Side-chain changes in a nanobody directed at an Anaerococcus SH3 domain

The surface covered by the nanobody was a patch of strands and adjoining loops on an SH3 domain-containing protein from Anaerococcus, where aromatic side chains lay among several acidic ones. All structures and changes in binding described here came from computation, and none was checked by experiment.

The target sequence was: MILSSCQKEDDYQPQEITIHENQKEEKSDDSLQIDGLYEVTDDADIYADMDEETAFDKLEKGSFVKIEGESENGFVRVELDGDSFYIKTKYLKEI

The starting nanobody, a VHH of 113 residues, was: DVQLVESGGGLVQPGGSLRLSCAASESDIGSYILAWYRQGPGEQRELVAVISSSGNTNYADSVKGRFTISRDNAKNMVYLLMSNLRPEDTAVYYCNRLNGEPWGQGTQVTVSS

Modelled complex:
Amino acid sequence: MILSSCQKEDDYQPQEITIHENQKEEKSDDSLQIDGLYEVTDDADIYADMDEETAFDKLEKGSFVKIEGESENGFVRVELDGDSFYIKTKYLKEI
Amino acid sequence: DVQLVESGGGLVQPGGSLRLSCAASESDIGSYILAWYRQGPGEQRELVAVISSSGNTNYADSVKGRFTISRDNAKNMVYLLMSNLRPEDTAVYYCNRLNGEPWGQGTQVTVSS
């Protein structure tokens, strides 16, 4: 008498499931929270406007900035120590 | 409370030079990012030059090589040296923190023969 089979009821278990749990949250164009505090993840150029040609200085990795507007074309306006300027959104992570 | 007052504008012939001054009162501007803007007749205000607290600069393409922004933190001053002026440089010039408010009255520069 073999009782070993009490294990396998068909488990209904959804075995695996291909989850396309997307990673859409990283692709949201409005994922940045206005007035939210973000950390600069690598040394990054800062810009006077949303234009590559307006780069005028850099922020160091580990700086913190506050978001002041919606991102557009990979730029976002931020504030640090009372100054407002633009940075590329790819350098920002939520704290 | 930062108030920035522009001065040094005037009437100048094409090819001439002017130096604009921006004086801060009450507040030390040494840590600020500062900029000059201008607004010509019927135009929107545009960025002309920017200077960071560490002295790094950038300029609008239309003025590169002709204008120089500088700062003297000991005197609490920002300057715009304008050389080889053209009629297209005619505008009211404003000094402010980068992307800051409010705006001062500005100083008129008129380039005309």
């Amino acid at each position: 008498m073999i009782l070993s089979s009490c294990q396998k009821e068909d488990d209904y278990q959804p075995q695996e499931i291909t989850i396309h749990e997307n990673q859409k949250e990283e692709k949201s164009d409005d994922s940045l929270q206005i007035d939210g505090l973000y950390e600069v993840t690598d040394d990054a150029d800062i810009y006077a406007d949303m234009d590559e040609e307006t780069a005028f200085d850099k922020l160091e990795k580990g700086s913190f900035v506050k978001i002041e507007g919606e991102s557009e074309n990979g730029f976002v306006r931020v504030e640090l120590d009372g100054d407002s300027f633009y940075i590329k959104t790819k350098y920002l992570k939520e704290i | 409370d930062v108030q920035l007052v522009e001065s040094g504008g005037g009437l100048v012939q094409p090819g001439g030079s002017l130096r604009l001054s921006c004086a801060a009162s009450e507040s030390d501007i040494g840590s600020y990012i500062l900029a000059w803007y201008r607004q010509g007749p019927g135009e929107q205000r545009e960025l002309v030059a920017v200077i960071s607290s560490s002295g790094n600069t950038n300029y609008a393409d239309s003025v590169k090589g002709r204008f120089t922004i500088s700062r003297d933190n000991a005197k609490n001053m920002v300057y715009l040296l304008m050389s080889n002026l053209r009629p297209e440089d005619t505008a009211v010039y404003y000094c402010n923190r980068l992307n800051g408010e409010p705006w001062g009255q500005g100083t008129q520069v008129t380039v005309s023969s």

Residues were numbered sequentially along each chain, without an antibody numbering scheme. In the starting model, the binder's Ile33 in CDR1, Val50 and Ser52 in CDR2 and Leu98 in CDR3 gathered around target Phe56. CDR2 also hydrogen-bonded to target Asp57, while CDR3 reached the stretch from Gly82 to Phe85. Each round altered the working design, the best obtained up to that point, and was judged against it.

In the first round, S52N was predicted to be a large loss for binding. The binder's Ser52 had packed against target Phe56 and Asp57 and hydrogen-bonded to the latter, whereas the variant could not be placed reliably on the target. Asparagine can also form hydrogen bonds, so its greater bulk was a plausible cause.

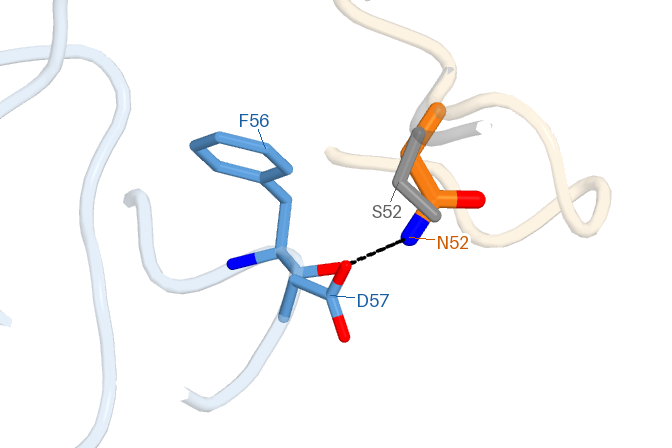
S52N beside target Phe56 and Asp57, with the old side chain in gray, the new one in orange and the target's residues in blue. The close-ups each come from a single predicted structure, whose polar contacts are dashed; the text goes by what most predictions agree on, which may be fewer bonds.

Under N56G and L98N together, the modelled interface became much weaker. Glycine removed the CDR2 side chain that had hydrogen-bonded to target Asp57, and asparagine put a polar amide where Leu98 had rested on target Ala48, Phe56 and Phe85. No dependable complex emerged, and either substitution could have been responsible.

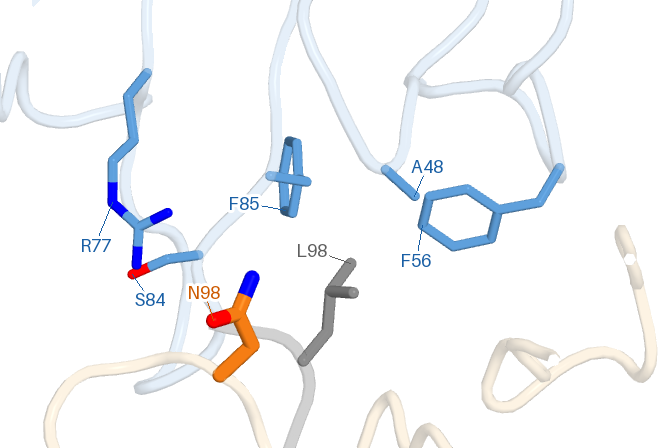
L98N with target Ala48, Phe56, Arg77, Ser84 and Phe85.

Predicted binding with R97H worsened. Arg97 in CDR3 had packed on target Gly82 and formed a salt bridge with Asp83, but histidine only grazed them. Shorter and mostly uncharged, it probably could not supply the positive charge that suited this acidic loop.

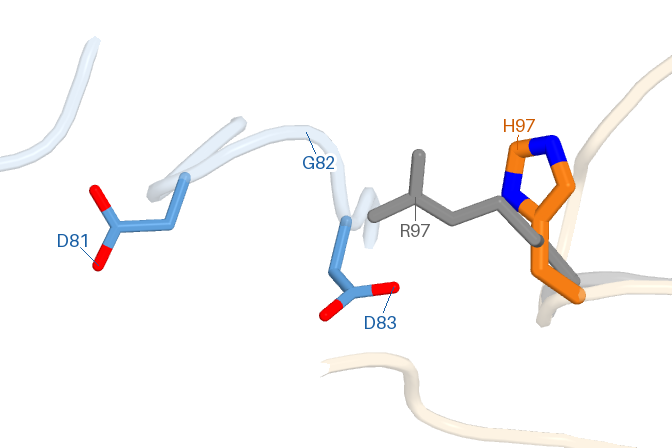
R97H with target Asp81, Gly82 and Asp83.

The model indicated that S54R strengthened the interface. Ser54 in CDR2 had offered target Asp57 a hydrogen bond, whereas arginine formed a salt bridge with it and also reached the backbone of target Lys58. Its charge and length both appeared useful, and S54R entered the working design.

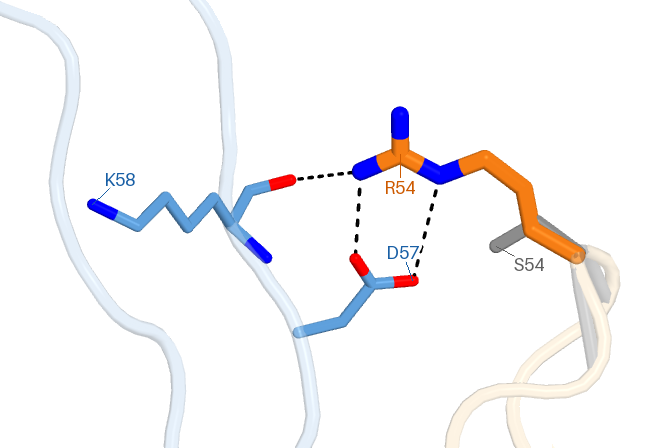
S54R with target Asp57 and Lys58.

The pairing of I33M with S52V was a large computed loss for binding, and left the position of the nanobody uncertain. Ile33 had lain against target Phe56, Asp83 and Phe85, and methionine replaced its branched shape with a longer, flexible one. Valine meanwhile removed the hydroxyl that Ser52 had presented to target Asp57. The two effects could not be separated.

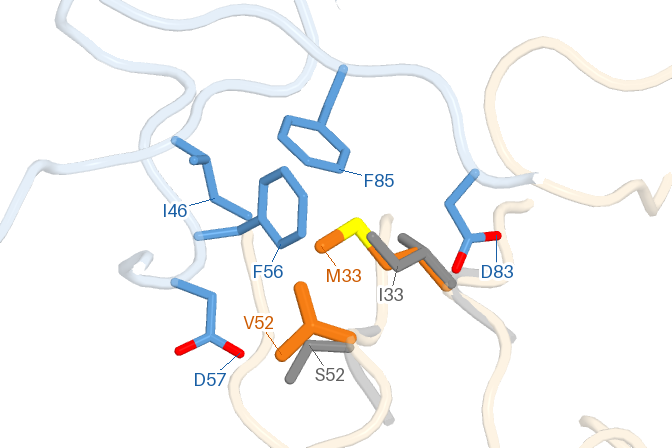
I33M and S52V laid onto the earlier design's pose, with target Ile46, Phe56, Asp57, Asp83 and Phe85.

Under V50I and N99P, the interface was expected to become far weaker. Val50 had packed on target Phe56, and Asn99 in CDR3 had hydrogen-bonded to the backbone of target Ser84. The variant gave no trustworthy arrangement of the two proteins. Isoleucine might have crowded the ring, or proline, which is rigid and lacks a backbone NH, might have distorted the loop.

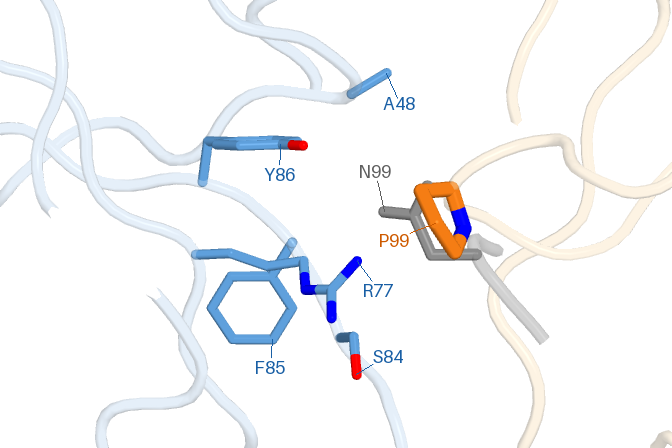
N99P with target Ala48, Arg77, Ser84, Phe85 and Tyr86.

Modelled binding with I33W worsened sharply, and no convincing complex was obtained. Besides packing on the two target phenylalanines, Ile33 had made a backbone hydrogen bond to target Asp83. Tryptophan was presumably too large to occupy that space while leaving the backbone in place.

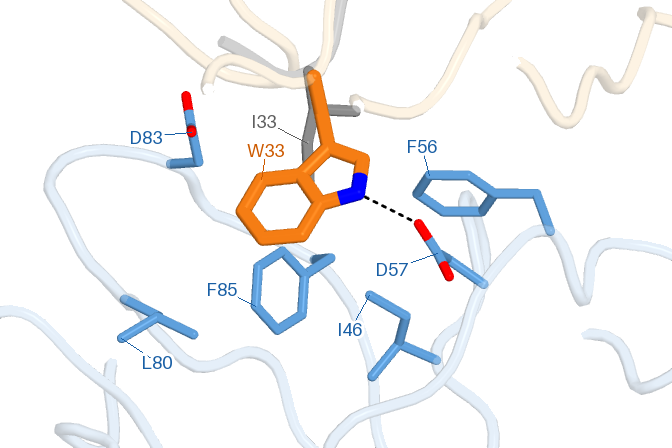
I33W with target Ile46, Phe56, Asp57, Leu80, Asp83 and Phe85.

According to the model, S52F greatly weakened the interface. Phenylalanine might in principle have stacked on target Phe56, but the variant found no well-defined fit. The ring could not replace the serine's hydrogen bond to target Asp57 and probably needed more room than the site offered.

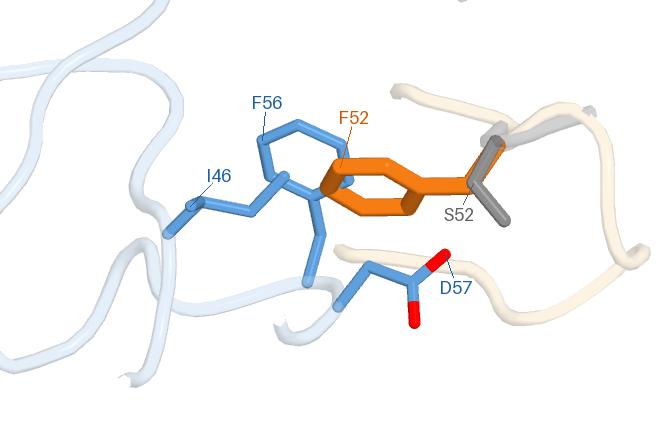
S52F laid onto the earlier design's pose, with target Ile46, Phe56 and Asp57.

Y32H was a predicted gain for binding. Tyr32 in CDR1 had scarcely reached target Asp83, whereas histidine packed against it and formed a hydrogen bond, suggesting that the smaller ring placed its donor better. Elsewhere, the binder's Arg54 gained packing on target Asp57 and its Asn99 bonded to the backbone of target Ala48, although its Arg97 lost contacts with target Asp81 and Gly82. The substitution was carried forward.

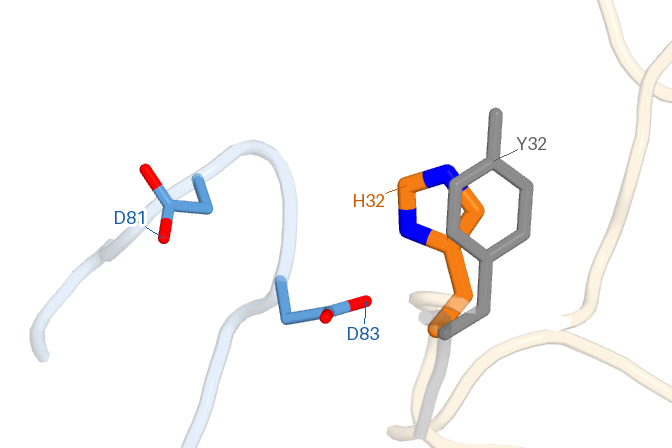
Y32H with target Asp81 and Asp83.

Under I29M and S53R, the computed interface became neither clearly stronger nor weaker. Position 29 in CDR1 made no lasting contact with either side chain. In CDR2, where Ser53 had likewise made none, arginine bonded to the backbone of target Leu80 and formed a salt bridge with Asp83. The binder's Arg97 lost its own bridge to that aspartate, so one ion pair may simply have replaced another. The pair was not retained.

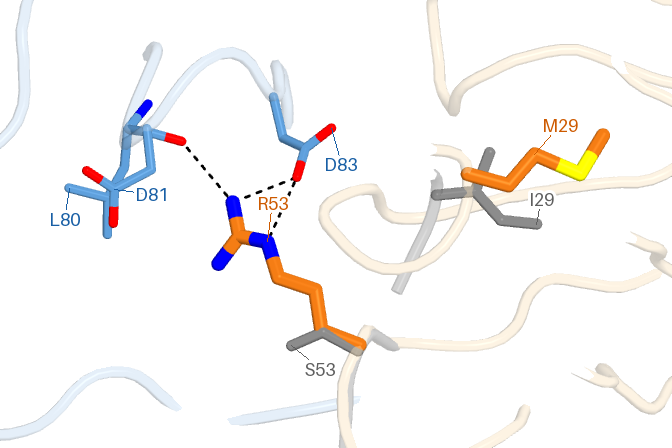
S53R and I29M, with target Leu80, Asp81 and Asp83.

Predicted binding with S52R worsened markedly. Arginine formed a salt bridge with target Asp57 but gave up the serine's packing, and the nanobody shifted. Although the binder's Asn58 gained a bond to the backbone of target Phe56, its His32 came away from target Asp83 and its Arg54 no longer packed on Asp57. Accommodating the long side chain apparently cost more than the charge pair returned.

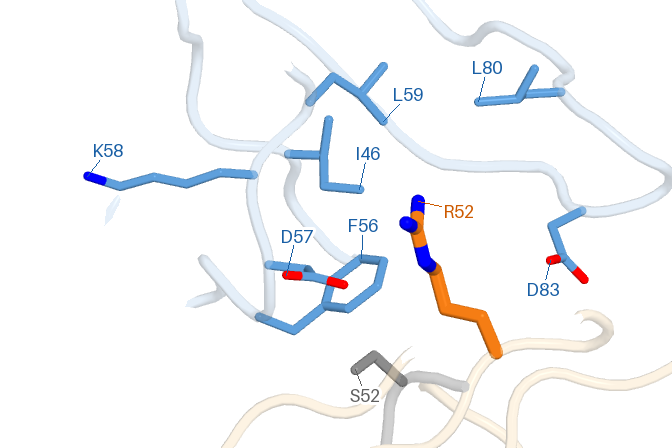
S52R with target Ile46, Phe56, Asp57, Lys58, Leu59, Leu80 and Asp83.

The model suggested that S53R combined with N99L strengthened the interface. Arg53 formed salt bridges with target Asp81 and Asp83, again as Arg97 lost its bridge. Leu99 gave up the asparagine's bonds to the backbones of target Ala48 and Ser84, kept a main-chain bond to target Arg77, and packed on Arg77, Ser84, Phe85 and Tyr86. The binder's Asn58 also gained packing on target Thr54. Since S53R had brought no net change alongside I29M, the leucine was a likely contributor, though this round did not isolate it. Both substitutions joined the working design.

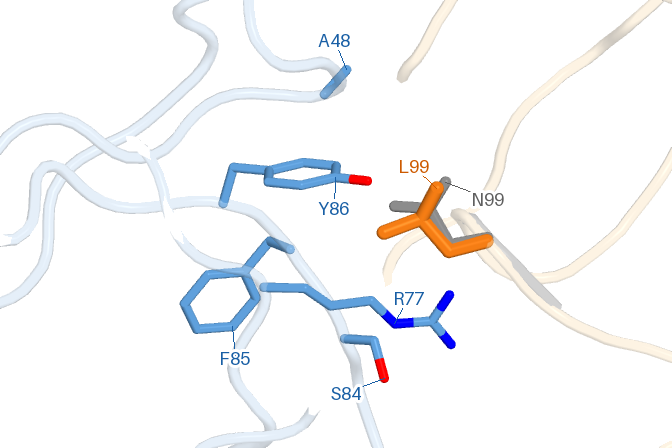
N99L with target Ala48, Arg77, Ser84, Phe85 and Tyr86.

L99S was predicted to be a large loss for binding. Serine preserved the main-chain bond to target Arg77 but none of the leucine's packing, and the binder's Asn58 lost its packing on target Thr54. The return of the salt bridge between binder Arg97 and target Asp83 did not compensate. This single change supported the inference that nonpolar bulk at position 99 mattered.

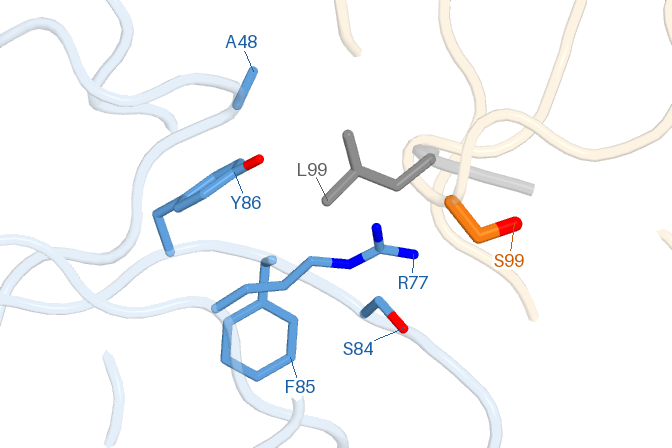
L99S with target Ala48, Arg77, Ser84, Phe85 and Tyr86.

Under S52R and N58R, the modelled interface became much weaker, with no reliable placement of the binder. Asn58 in CDR2 had hydrogen-bonded to the backbones of target Glu53 and Ala55 and packed on Thr54, Ala55 and Phe56, a close fit that arginine might disturb. However, S52R had already been strongly unfavorable alone, so little could be concluded about N58R.

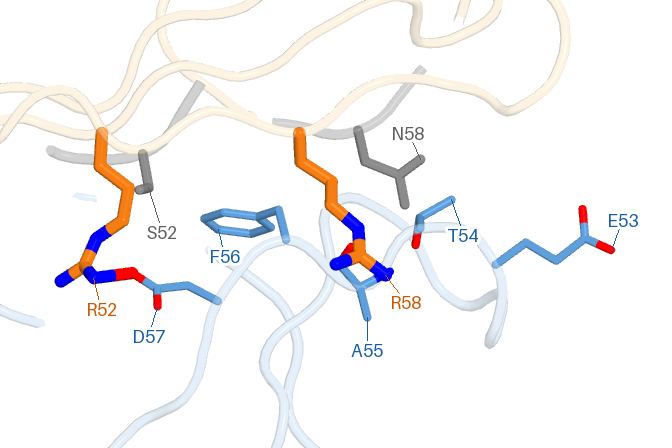
N58R and S52R, with target Glu53, Thr54, Ala55, Phe56 and Asp57.

Computed binding with R54Y and L98V worsened greatly. Tyrosine only brushed target Asp57, losing the arginine's salt bridge and its bond to the backbone of target Lys58. The shorter valine still touched target Ala48 but no longer reached Phe56 or Phe85. The binder's Leu47 took up packing on target Thr54 as its Asn58 lost it. Both charge pairing and aromatic packing were removed, and their shares in the outcome remained unknown.

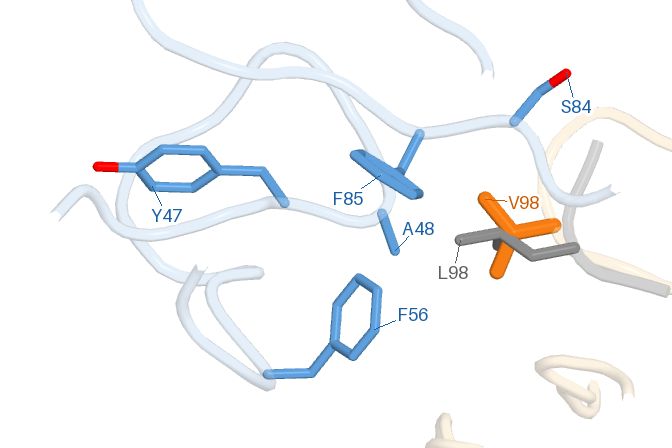
L98V with target Tyr47, Ala48, Phe56, Ser84 and Phe85.

In the model, S52T severely weakened the interface. Threonine still packed on target Phe56 but, despite its hydroxyl, lost the hydrogen bond to Asp57. Other CDR2 contacts went too, namely those of Arg53 with target Asp83, of Asn58 with the backbone of target Glu53, and the packing of Asn56 on target Asp57. Even one added methyl group seemed enough to unsettle the loop, consistent with the larger replacements tried here.

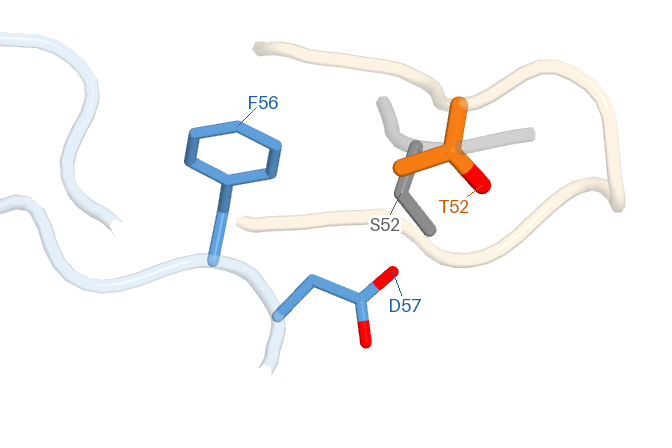
S52T with target Phe56 and Asp57.

T57V was predicted to be essentially binding-neutral. Threonine and valine at this CDR2 position both made only glancing contact with target Phe56, so exchanging a hydroxyl for a methyl probably altered little at the interface. The working design kept Thr57.

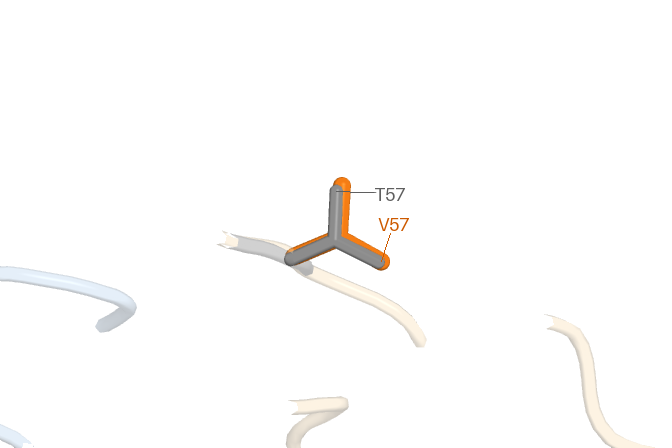
T57V, with no target residue near enough to be drawn.

The best design overall was therefore the one carrying Y32H, S53R, S54R and N99L. Its interface was modelled with confidence, and it was predicted to bind far better than the starting nanobody.

Its sequence was: DVQLVESGGGLVQPGGSLRLSCAASESDIGSHILAWYRQGPGEQRELVAVISRRGNTNYADSVKGRFTISRDNAKNMVYLLMSNLRPEDTAVYYCNRLLGEPWGQGTQVTVSS

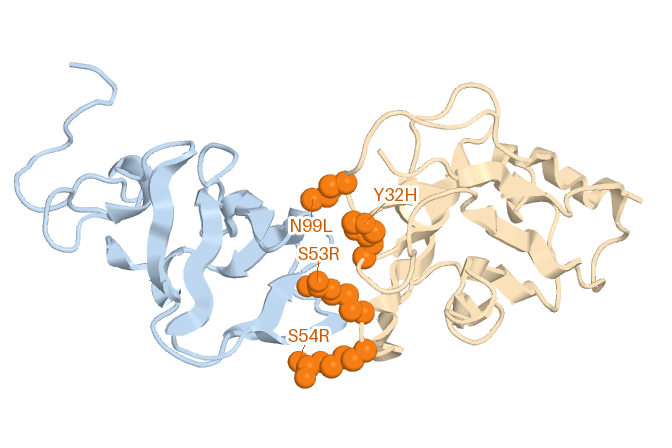
The whole final complex, with the target in pale blue, the binder in pale orange and the side chains that differ from the start as orange spheres.

Taken together, the predictions favored a binder that covered the target's aromatic residues with well-fitted aliphatic side chains. Ile33, Val50 and Leu98 lay on target Phe56, with Ile33 and Leu98 also on Phe85, while Leu99 spanned target Arg77 and Ser84 to Tyr86. Tryptophan at 33 and serine at 99 were strongly disfavored, whereas the evidence for keeping Val50 and Leu98 came only from paired substitutions.

Around this core, the predictions favored positive charges and hydrogen-bond donors facing the target's aspartates. The binder's Arg54, Ser52 and Asn56 met target Asp57, its His32 met Asp83, and its Arg53 met both Asp81 and Asp83, while its Asn58 held the neighboring target backbone. Arginine was preferred to histidine at 97, although Arg53 and Arg97 appeared to compete for Asp83, and binder positions 29 and 57 showed little sign of mattering. The clearest thing to avoid was enlarging Ser52: every variant that replaced it was predicted to bind far worse, even one that gained a salt bridge there.